Matching a nanobody to a charged and partly nonpolar protein surface

A surface that mixes acidic, basic and nonpolar side chains poses a difficult chemical problem. A binder must cover the nonpolar parts and compensate the charged groups for the water they lose, all from one backbone position. The site considered here belongs to a partial protein sequence from Malacalcyonacea, an order of soft corals, and is built mostly from loops. Its acidic residues include D50, D51, D81 and E117, its basic residues include R72 and R114, and P28, L29, F78, V79 and P80 supply nonpolar surface.

Target sequence: MSKGSVIAVMHSVDVLNFTEIFLRLQGPLRSSGTGRVEVFYNGHWGTICDDSWDLNDARVACRQLGYLNAVRALQGGFVPDGSGRIWLDDVACNGNEQRLSTCLHNPWGNHDCRHSEDAGVECLGGNY

Starting nanobody (VHH) sequence: EVQLVESGGGLVQAGGSLRLSCAASGSIISIYRVGWYRQAPGKQRVVVASIFKDGRTKYSNSVKGRFTISRDNAKNTVYLQMNSLKPEDTAVYYCWLIVGFLTEYWGQGTQVTVSS

Folding the sequences together gives this model.
């Protein structure tokens, strides 16, 4: 009833492409499309550092999450801090990518960040 | 309620320096994060530099080594020292702070113009 996010359904044939990742929103407004973006990689959920995090990056993340577009890219502090791993830093999408992992970024797990810098999004259009 | 007022902008030749100030009307000692954004004509507003609650600073790659953010809690003021200025640094600079979850404040902006 309160769920606002949908991750695309994958079939076994679709999983043969090992560049796929899963995203989720975390935080008290996640059902409304606003929250910290987390990415599932190497068996673990992790966060994204807000270095160079901009609206183009947010657009890719929101569309991958099933929303129509993004309203804002959120810097650390605007959403509650995450914990555990920080997977991505210096994400540099052009805005048209299908998945966040296909944008330019630092190697997975390579960052100079703390969770006070966890990136978020404010998505638009409802996750229908 | 916090109000932020920037000053120190202006016209400067490339290679020159400017120091921006952001005076707050409320206490900023317990803030989560304070910093500076800039917006060049026709472009999106982007973060330039930040100071976090624990005092750690961060800079965008385009300004590392040239800009220094600092604050004076006794004066409720945040500074941005901008050295080795380039024409691409031309923008409106905004002071910005986050007090807590979903609560942020912005200044009115101060114009910085770097002539070649």
């Amino acid at each position: 009833m309160s769920k606002g996010s949908v991750i695309a359904v994958m079939h076994s044939v679709d999983v043969l492409n090992f560049t796929e990742i899963f995203l989720r929103l975390q935080g008290p407004l996640r059902s409304s499309g606003t929250g910290r973006v987390e990415v599932f990689y190497n068996g673990h959920w992790g966060t994204i550092c807000d270095d160079s995090w901009d609206l183009n990056d947010a657009r890719v993340a929101c569309r991958q999450l099933g929303y129509l577009n993004a309203v804002r890219a959120l810097q650390g502090g605007f959403v509650p801090d995450g914990s555990g791993r920080i997977w991505l830093d210096d994400v540099a999408c052009n805005g048209n990518e299908q998945r966040l992992s296909t944008c330019l970024h630092n190697p997975w797990g390579n960052h100079d960040c703390r969770h006070s810098e966890d990136a978020g999004v404010e998505c638009l259009g409802g996750n229908y | 309620e916090v109000q932020l007022v920037e000053s120190g902008g202006g016209l400067v030749q490339a290679g020159g320096s400017l120091r921006l100030s952001c005076a707050a009307s409320g206490s900023i000692i317990s803030i989560y994060r304070v910093g500076w954004y800039r917006q060049a004509p026709g472009k999106q507003r982007v973060v330039v530099a930040s100071i976090f609650k624990d005092g750690r600073t961060k800079y965008s790659n385009s300004v590392k080594g040239r800009f220094t953010i600092s604050r004076d809690n006794a004066k409720n003021t945040v500074y941005l020292q901008m050295n080795s200025l380039k024409p691409e640094d031309t923008a409106v600079y905004y002071c910005w702070l986050i007090v807590g979850f979903l609560t942020e404040y912005w200044g009115q902006g101060t114009q910085v113009t770097v002539s070649s």

Residues are numbered sequentially along each chain, without an antibody numbering scheme. All structures and outcomes described here are computed predictions that have not been tested experimentally. Each variant is made from the working design, the best one so far, and is compared with it.

1. R56Y, in CDR2, is expected to give a much stronger binder. The original arginine forms a salt bridge with target E117 and a hydrogen bond with target S116, but it also lies against target R114, bringing like charges together. Tyrosine still packs on R114 and hydrogen bonds to E117. An uncharged aromatic ring is a good partner for an arginine side chain, so relief of the repulsion probably outweighs the lost salt bridge and S116 bond. This variant becomes the working design.

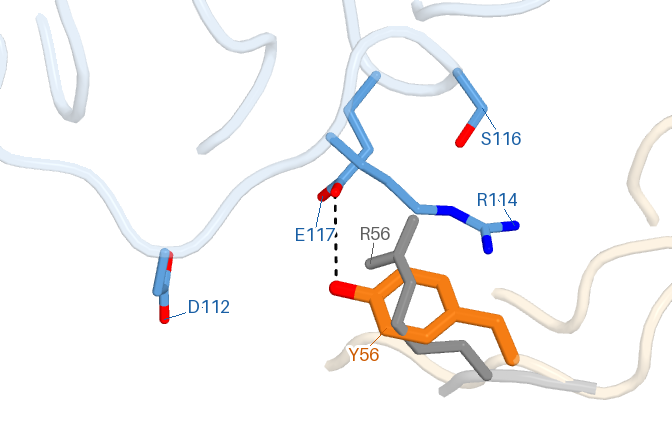
R56Y near target R114, S116 and E117, with the old side chain in gray, the new one in orange and target residues in blue. Only one of the repeated predictions is pictured each time, with dashes for its possible hydrogen bonds; the description keeps to bonds found in a majority of the models.

2. With D54S+L102R, in CDR2 and CDR3 respectively, the modelled interaction gets weaker. Binder D54 forms a salt bridge with target R114, which serine only grazes. Binder L102 packs on target L29 and F78; arginine keeps the L29 contact and a backbone-to-backbone hydrogen bond with F78, but loses the packing on F78. Binder Y56 gains some packing on target E117. Either the lost charge pair or the new charge on a nonpolar patch could be responsible, and neither mutation is kept.

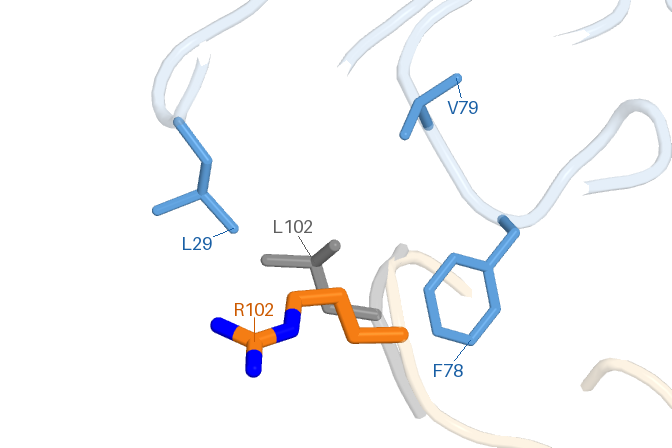
L102R beside target L29, F78 and V79.

3. Y56F is expected to make the nanobody a weaker binder. Phenylalanine packs on target R114 as tyrosine does, but it has no hydroxyl and loses the hydrogen bond to target E117. The ring alone therefore seems to provide only part of the benefit, with a polar tip better suited to these charged surroundings. Y56 stays.

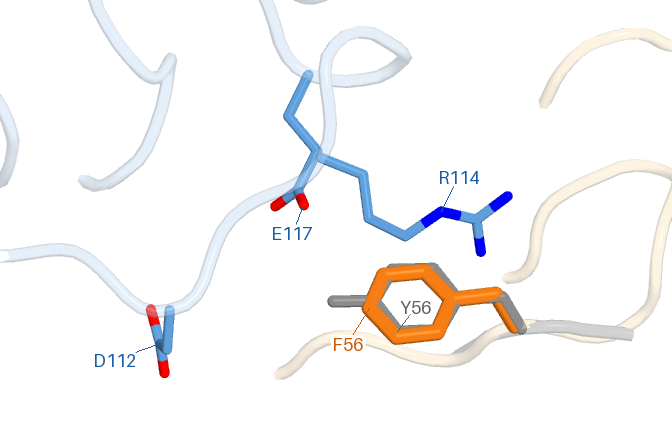
Y56F among target D112, R114 and E117.

4. The modelled interaction gets stronger with I98T+T103V, both in CDR3. In the working design, binder I98 packs on target G77, whereas the smaller threonine packs on both G77 and F78. Position 103 makes only glancing contact with F78 before and after. Elsewhere, binder W96 loses its packing on target Q75, and binder F101 on target V79 and P80. The loop may be settling differently against the target, but the contacts do not clearly explain the gain, and it cannot be assigned to either mutation. Both are carried forward.

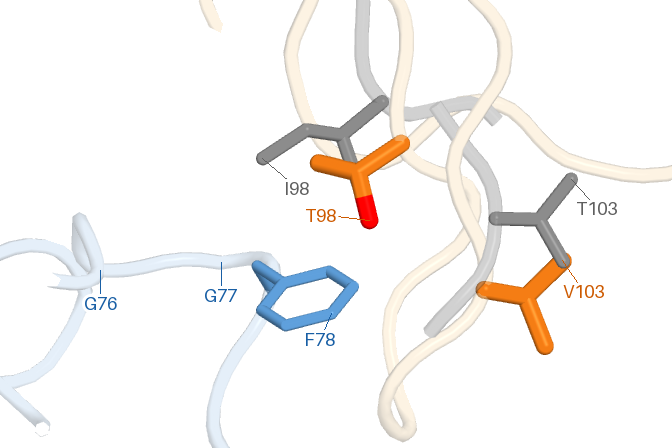
I98T+T103V next to target G76, G77 and F78.

5. E104Q, in CDR3, is expected to yield a much weaker binder. The glutamate forms a salt bridge with target R72 and packs on target F78. With glutamine, the nanobody cannot be placed on the target with confidence, so no new contacts can be described. Since the amide is nearly the same size as the carboxylate, the missing negative charge is the likely cause. The glutamate is retained.

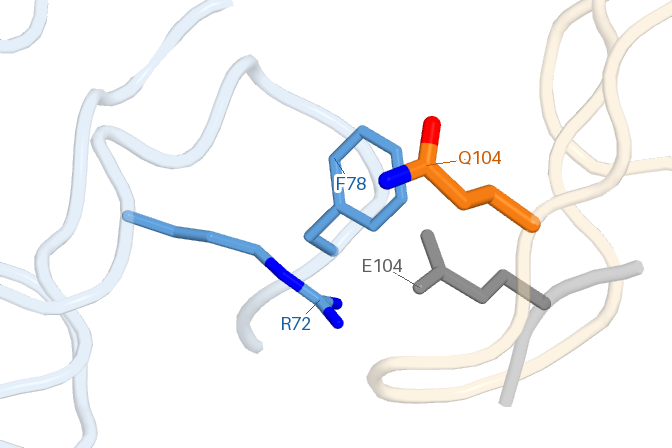
E104Q with target R72 and F78.

6. When Y32K is introduced into CDR1, the modelled interaction gets much weaker. The tyrosine packs on target G77 and S116 and hydrogen bonds to target D81. Lysine keeps the G77 contact and forms a salt bridge with D81, but no longer packs on S116. Binder Y56 also loses its bond to target E117, while binder F101 regains target P80. A flexible charged chain apparently cannot replace a broad ring that spans separate target loops, even when it finds an opposite charge. The working design is unchanged.

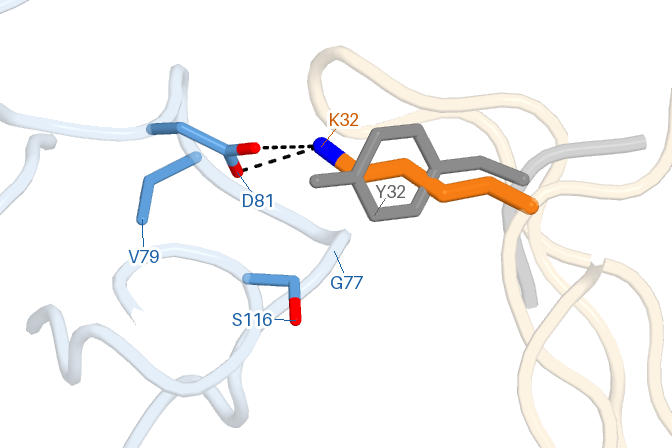
Y32K among target G77, V79, D81 and S116.

7. F52V+L102F, which alters CDR2 and CDR3, is expected to be a much weaker binder. In the working design, binder F52 packs on target S116, and binder L102 now packs on target P28, L29, F78 and V79 while keeping its backbone bond to F78. The variant has no reliable bound arrangement. Valine may leave a gap at position 52, or phenylalanine may fit poorly at 102, and this pair cannot distinguish the possibilities. Both mutations are discarded.

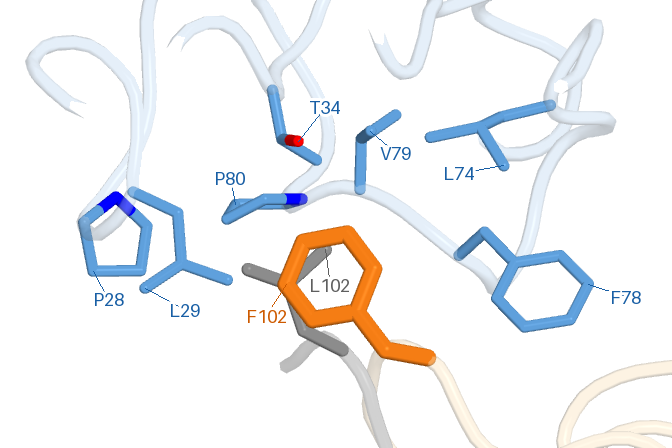
L102F beside target P28, L29, F78, V79 and P80.

8. E104D makes the modelled interaction weaker. Aspartate preserves both the salt bridge with target R72 and the packing on target F78. Around it, binder V47 loses contact with target Q75 and binder T98 with F78, although binder W96 returns to Q75. The shorter side chain may reach R72 only by shifting the nanobody. Taken with E104Q, this suggests that the negative charge matters most and that glutamate provides the better reach, so E104 remains.

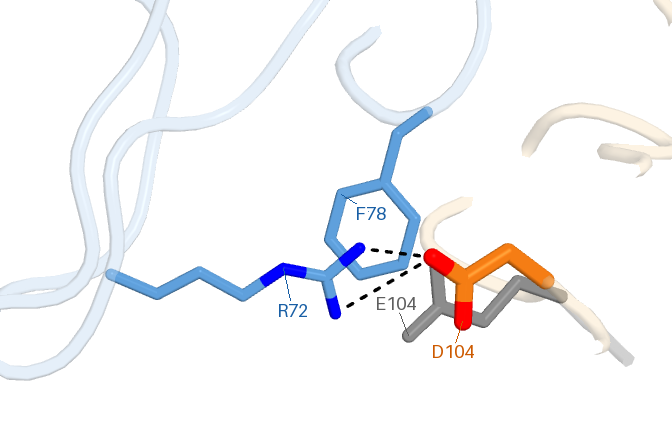
E104D with target R72 and F78.

9. A much weaker binder is expected from R33T, in CDR1. The arginine makes a salt bridge with target D50 and a hydrogen bond to the backbone of target G76. After the mutation, the position of the nanobody on the target is uncertain. Threonine is short and neutral, and presumably cannot stand in for a guanidinium group that links these parts of the site. R33 is kept.

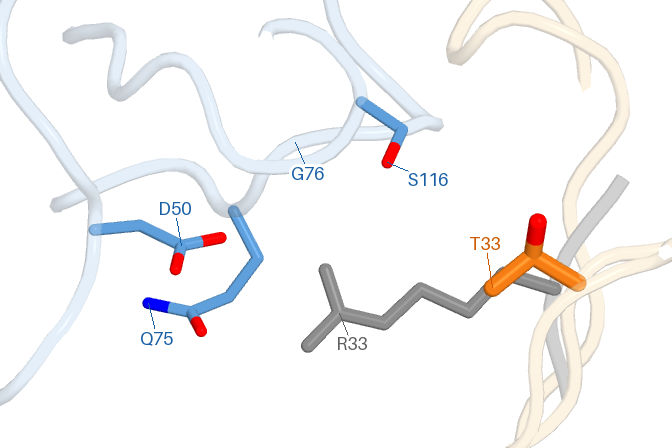
R33T laid onto the pose of the earlier design, with target D50, Q75, G76 and S116.

10. With W96N, at the base of CDR3, the modelled interaction gets much weaker. The tryptophan only brushes target Q75, G76 and F78, yet the asparagine variant gives no dependable model of the complex. Such light contacts hardly explain the size of the loss. The large ring may instead support the shape of CDR3 or shield the interface from water. The mutation is not adopted.

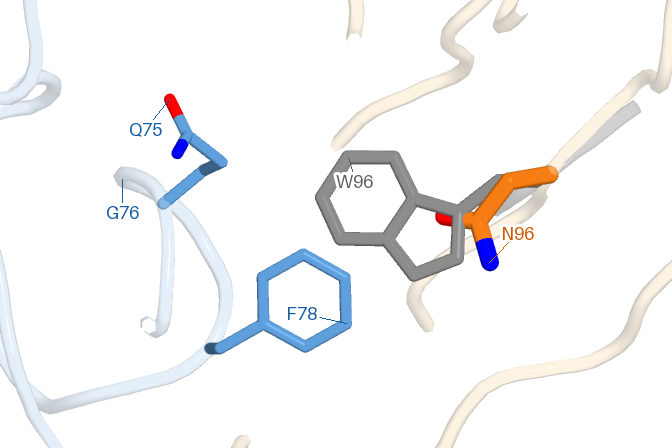
W96N near target Q75, G76 and F78.

11. F52Y+G100R, spanning CDR2 and CDR3, is expected to be a much weaker binder. Beforehand, binder F52 packs on target S116 and binder G100 lightly touches target G77 and F78; afterwards, no trustworthy pose emerges. The added hydroxyl could crowd position 52, while arginine adds bulk and charge where the loop may need the flexibility of glycine. The effects cannot be separated, and the working design stands.

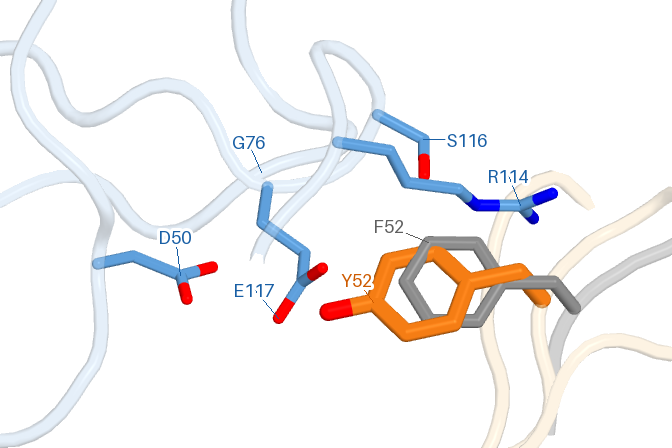
F52Y among target D50, G76, R114, S116 and E117.

12. The modelled interaction gets much weaker with I31E+F52Y. Binder I31, in CDR1, has no persistent contact with the target, whereas binder F52 rests on target S116. This variant also leaves the bound arrangement unresolved. Position 52 is common to variants 7, 11 and 12, which suggests a preference for phenylalanine, but it is never mutated alone, and a new charge at 31 could itself disturb CDR1. Neither mutation is carried forward.

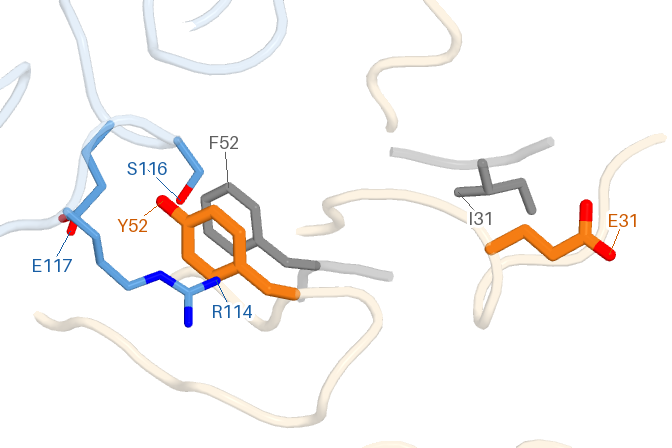
I31E+F52Y with target R114, S116 and E117.

13. I28T, in CDR1, is expected to produce a much weaker binder. The isoleucine makes no lasting contact with the target, yet with threonine the complex cannot be modelled confidently. Interface contacts do not account for this result. One possibility is that the nonpolar side chain anchors CDR1 against the nanobody core and so positions binder Y32 and R33. I28 stays in place.

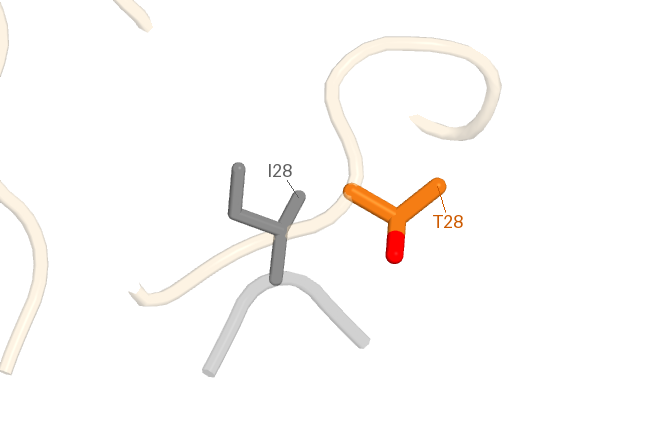
I28T laid onto the pose of the earlier design, with no target residue close enough to be drawn.

14. L102Y, in CDR3, is expected to give a stronger binder. Tyrosine retains the packing of leucine on target P28, L29, F78 and V79, along with the backbone bond to F78, and extends to target T34 and P80. Binder F101 also regains P80. Fuller coverage of this largely nonpolar patch probably explains the gain, which comes despite the loss of the hydrogen bond between binder Y56 and target E117. That a ring fits here casts more suspicion on F52V in variant 7, although phenylalanine and tyrosine need not behave alike. This variant becomes the working design.

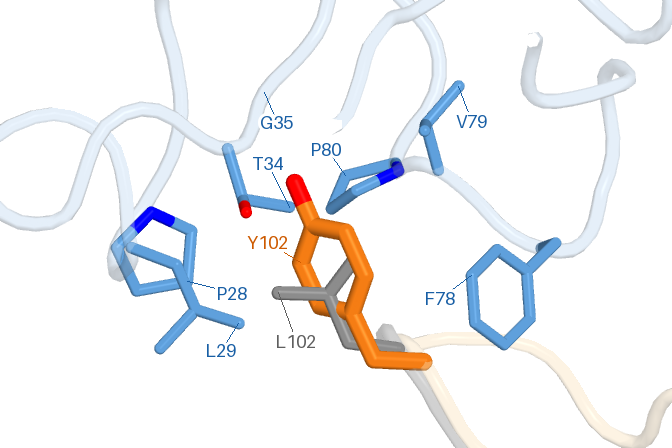
L102Y against target P28, L29, T34, F78, V79 and P80.

15. After G55D, in CDR2, the modelled interaction is essentially unchanged. Neither glycine nor aspartate makes a steady contact with the target. The position seems to tolerate a negative charge without offering it a partner, and the working design keeps its glycine.

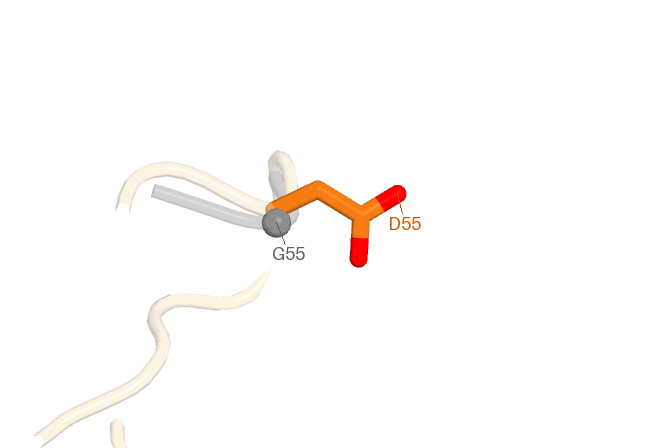
G55D, with no target residue near enough to be shown.

16. Y102M+V103W, in CDR3, is expected to be a much weaker binder. Methionine keeps the packing on target L29 and F78 and the backbone bond, but gives up target P28, T34, V79 and P80. Tryptophan, like valine, only skims F78. Binder K58 loses a salt bridge with target D50, while binder Y56 recovers its bond to target E117. Reduced coverage at position 102 is a plausible cause, though the bulk at 103 may contribute. Both mutations are dropped.

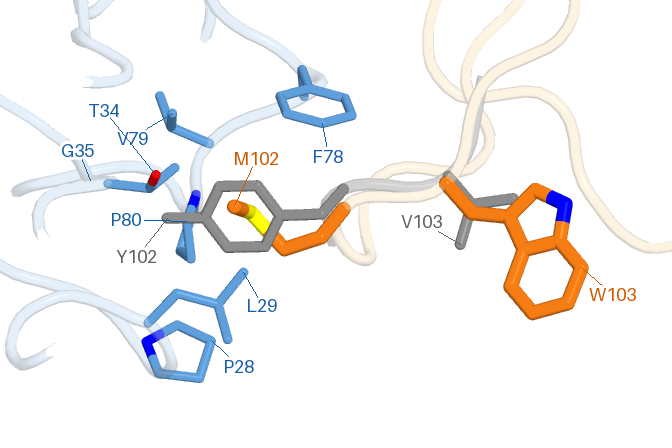
Y102M+V103W with target P28, L29, T34, F78, V79 and P80.

The best design overall is variant 14, which carries R56Y+I98T+L102Y+T103V. It is expected to be a much stronger binder than the starting nanobody, and its interface is predicted with confidence.

Final sequence: EVQLVESGGGLVQAGGSLRLSCAASGSIISIYRVGWYRQAPGKQRVVVASIFKDGYTKYSNSVKGRFTISRDNAKNTVYLQMNSLKPEDTAVYYCWLTVGFYVEYWGQGTQVTVSS

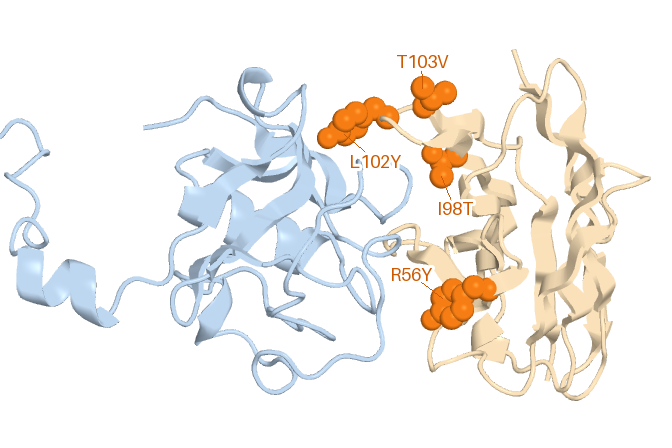
The final complex, with the target in pale blue, the binder in pale orange and side chains that differ from the start as orange spheres.

For this target, the predictions favor aromatic coverage held in place by well-positioned charges. Binder position 102 does best with a tyrosine spread over the patch around target F78, accompanied by T98 and V103, which are supported only as a pair. Binder position 56 favors an uncharged ring with a polar tip against target R114, and position 32 a tyrosine reaching target G77, S116 and D81. The best-supported charge pairs are binder R33 with target D50 and binder E104 with target R72. Binder D54 on target R114, K58 on target D50, D51 and E117, and F52 on target S116 also contribute to the modelled interface, though none is tested alone.

The predictions argue against placing a positive charge at 56 beside target R114, neutralizing or shortening binder E104, removing binder R33, or trading the ring at 32 for a salt bridge. They also favor keeping the nonpolar side chains of binder I28 and W96, which appear to matter despite making little or no contact with the target.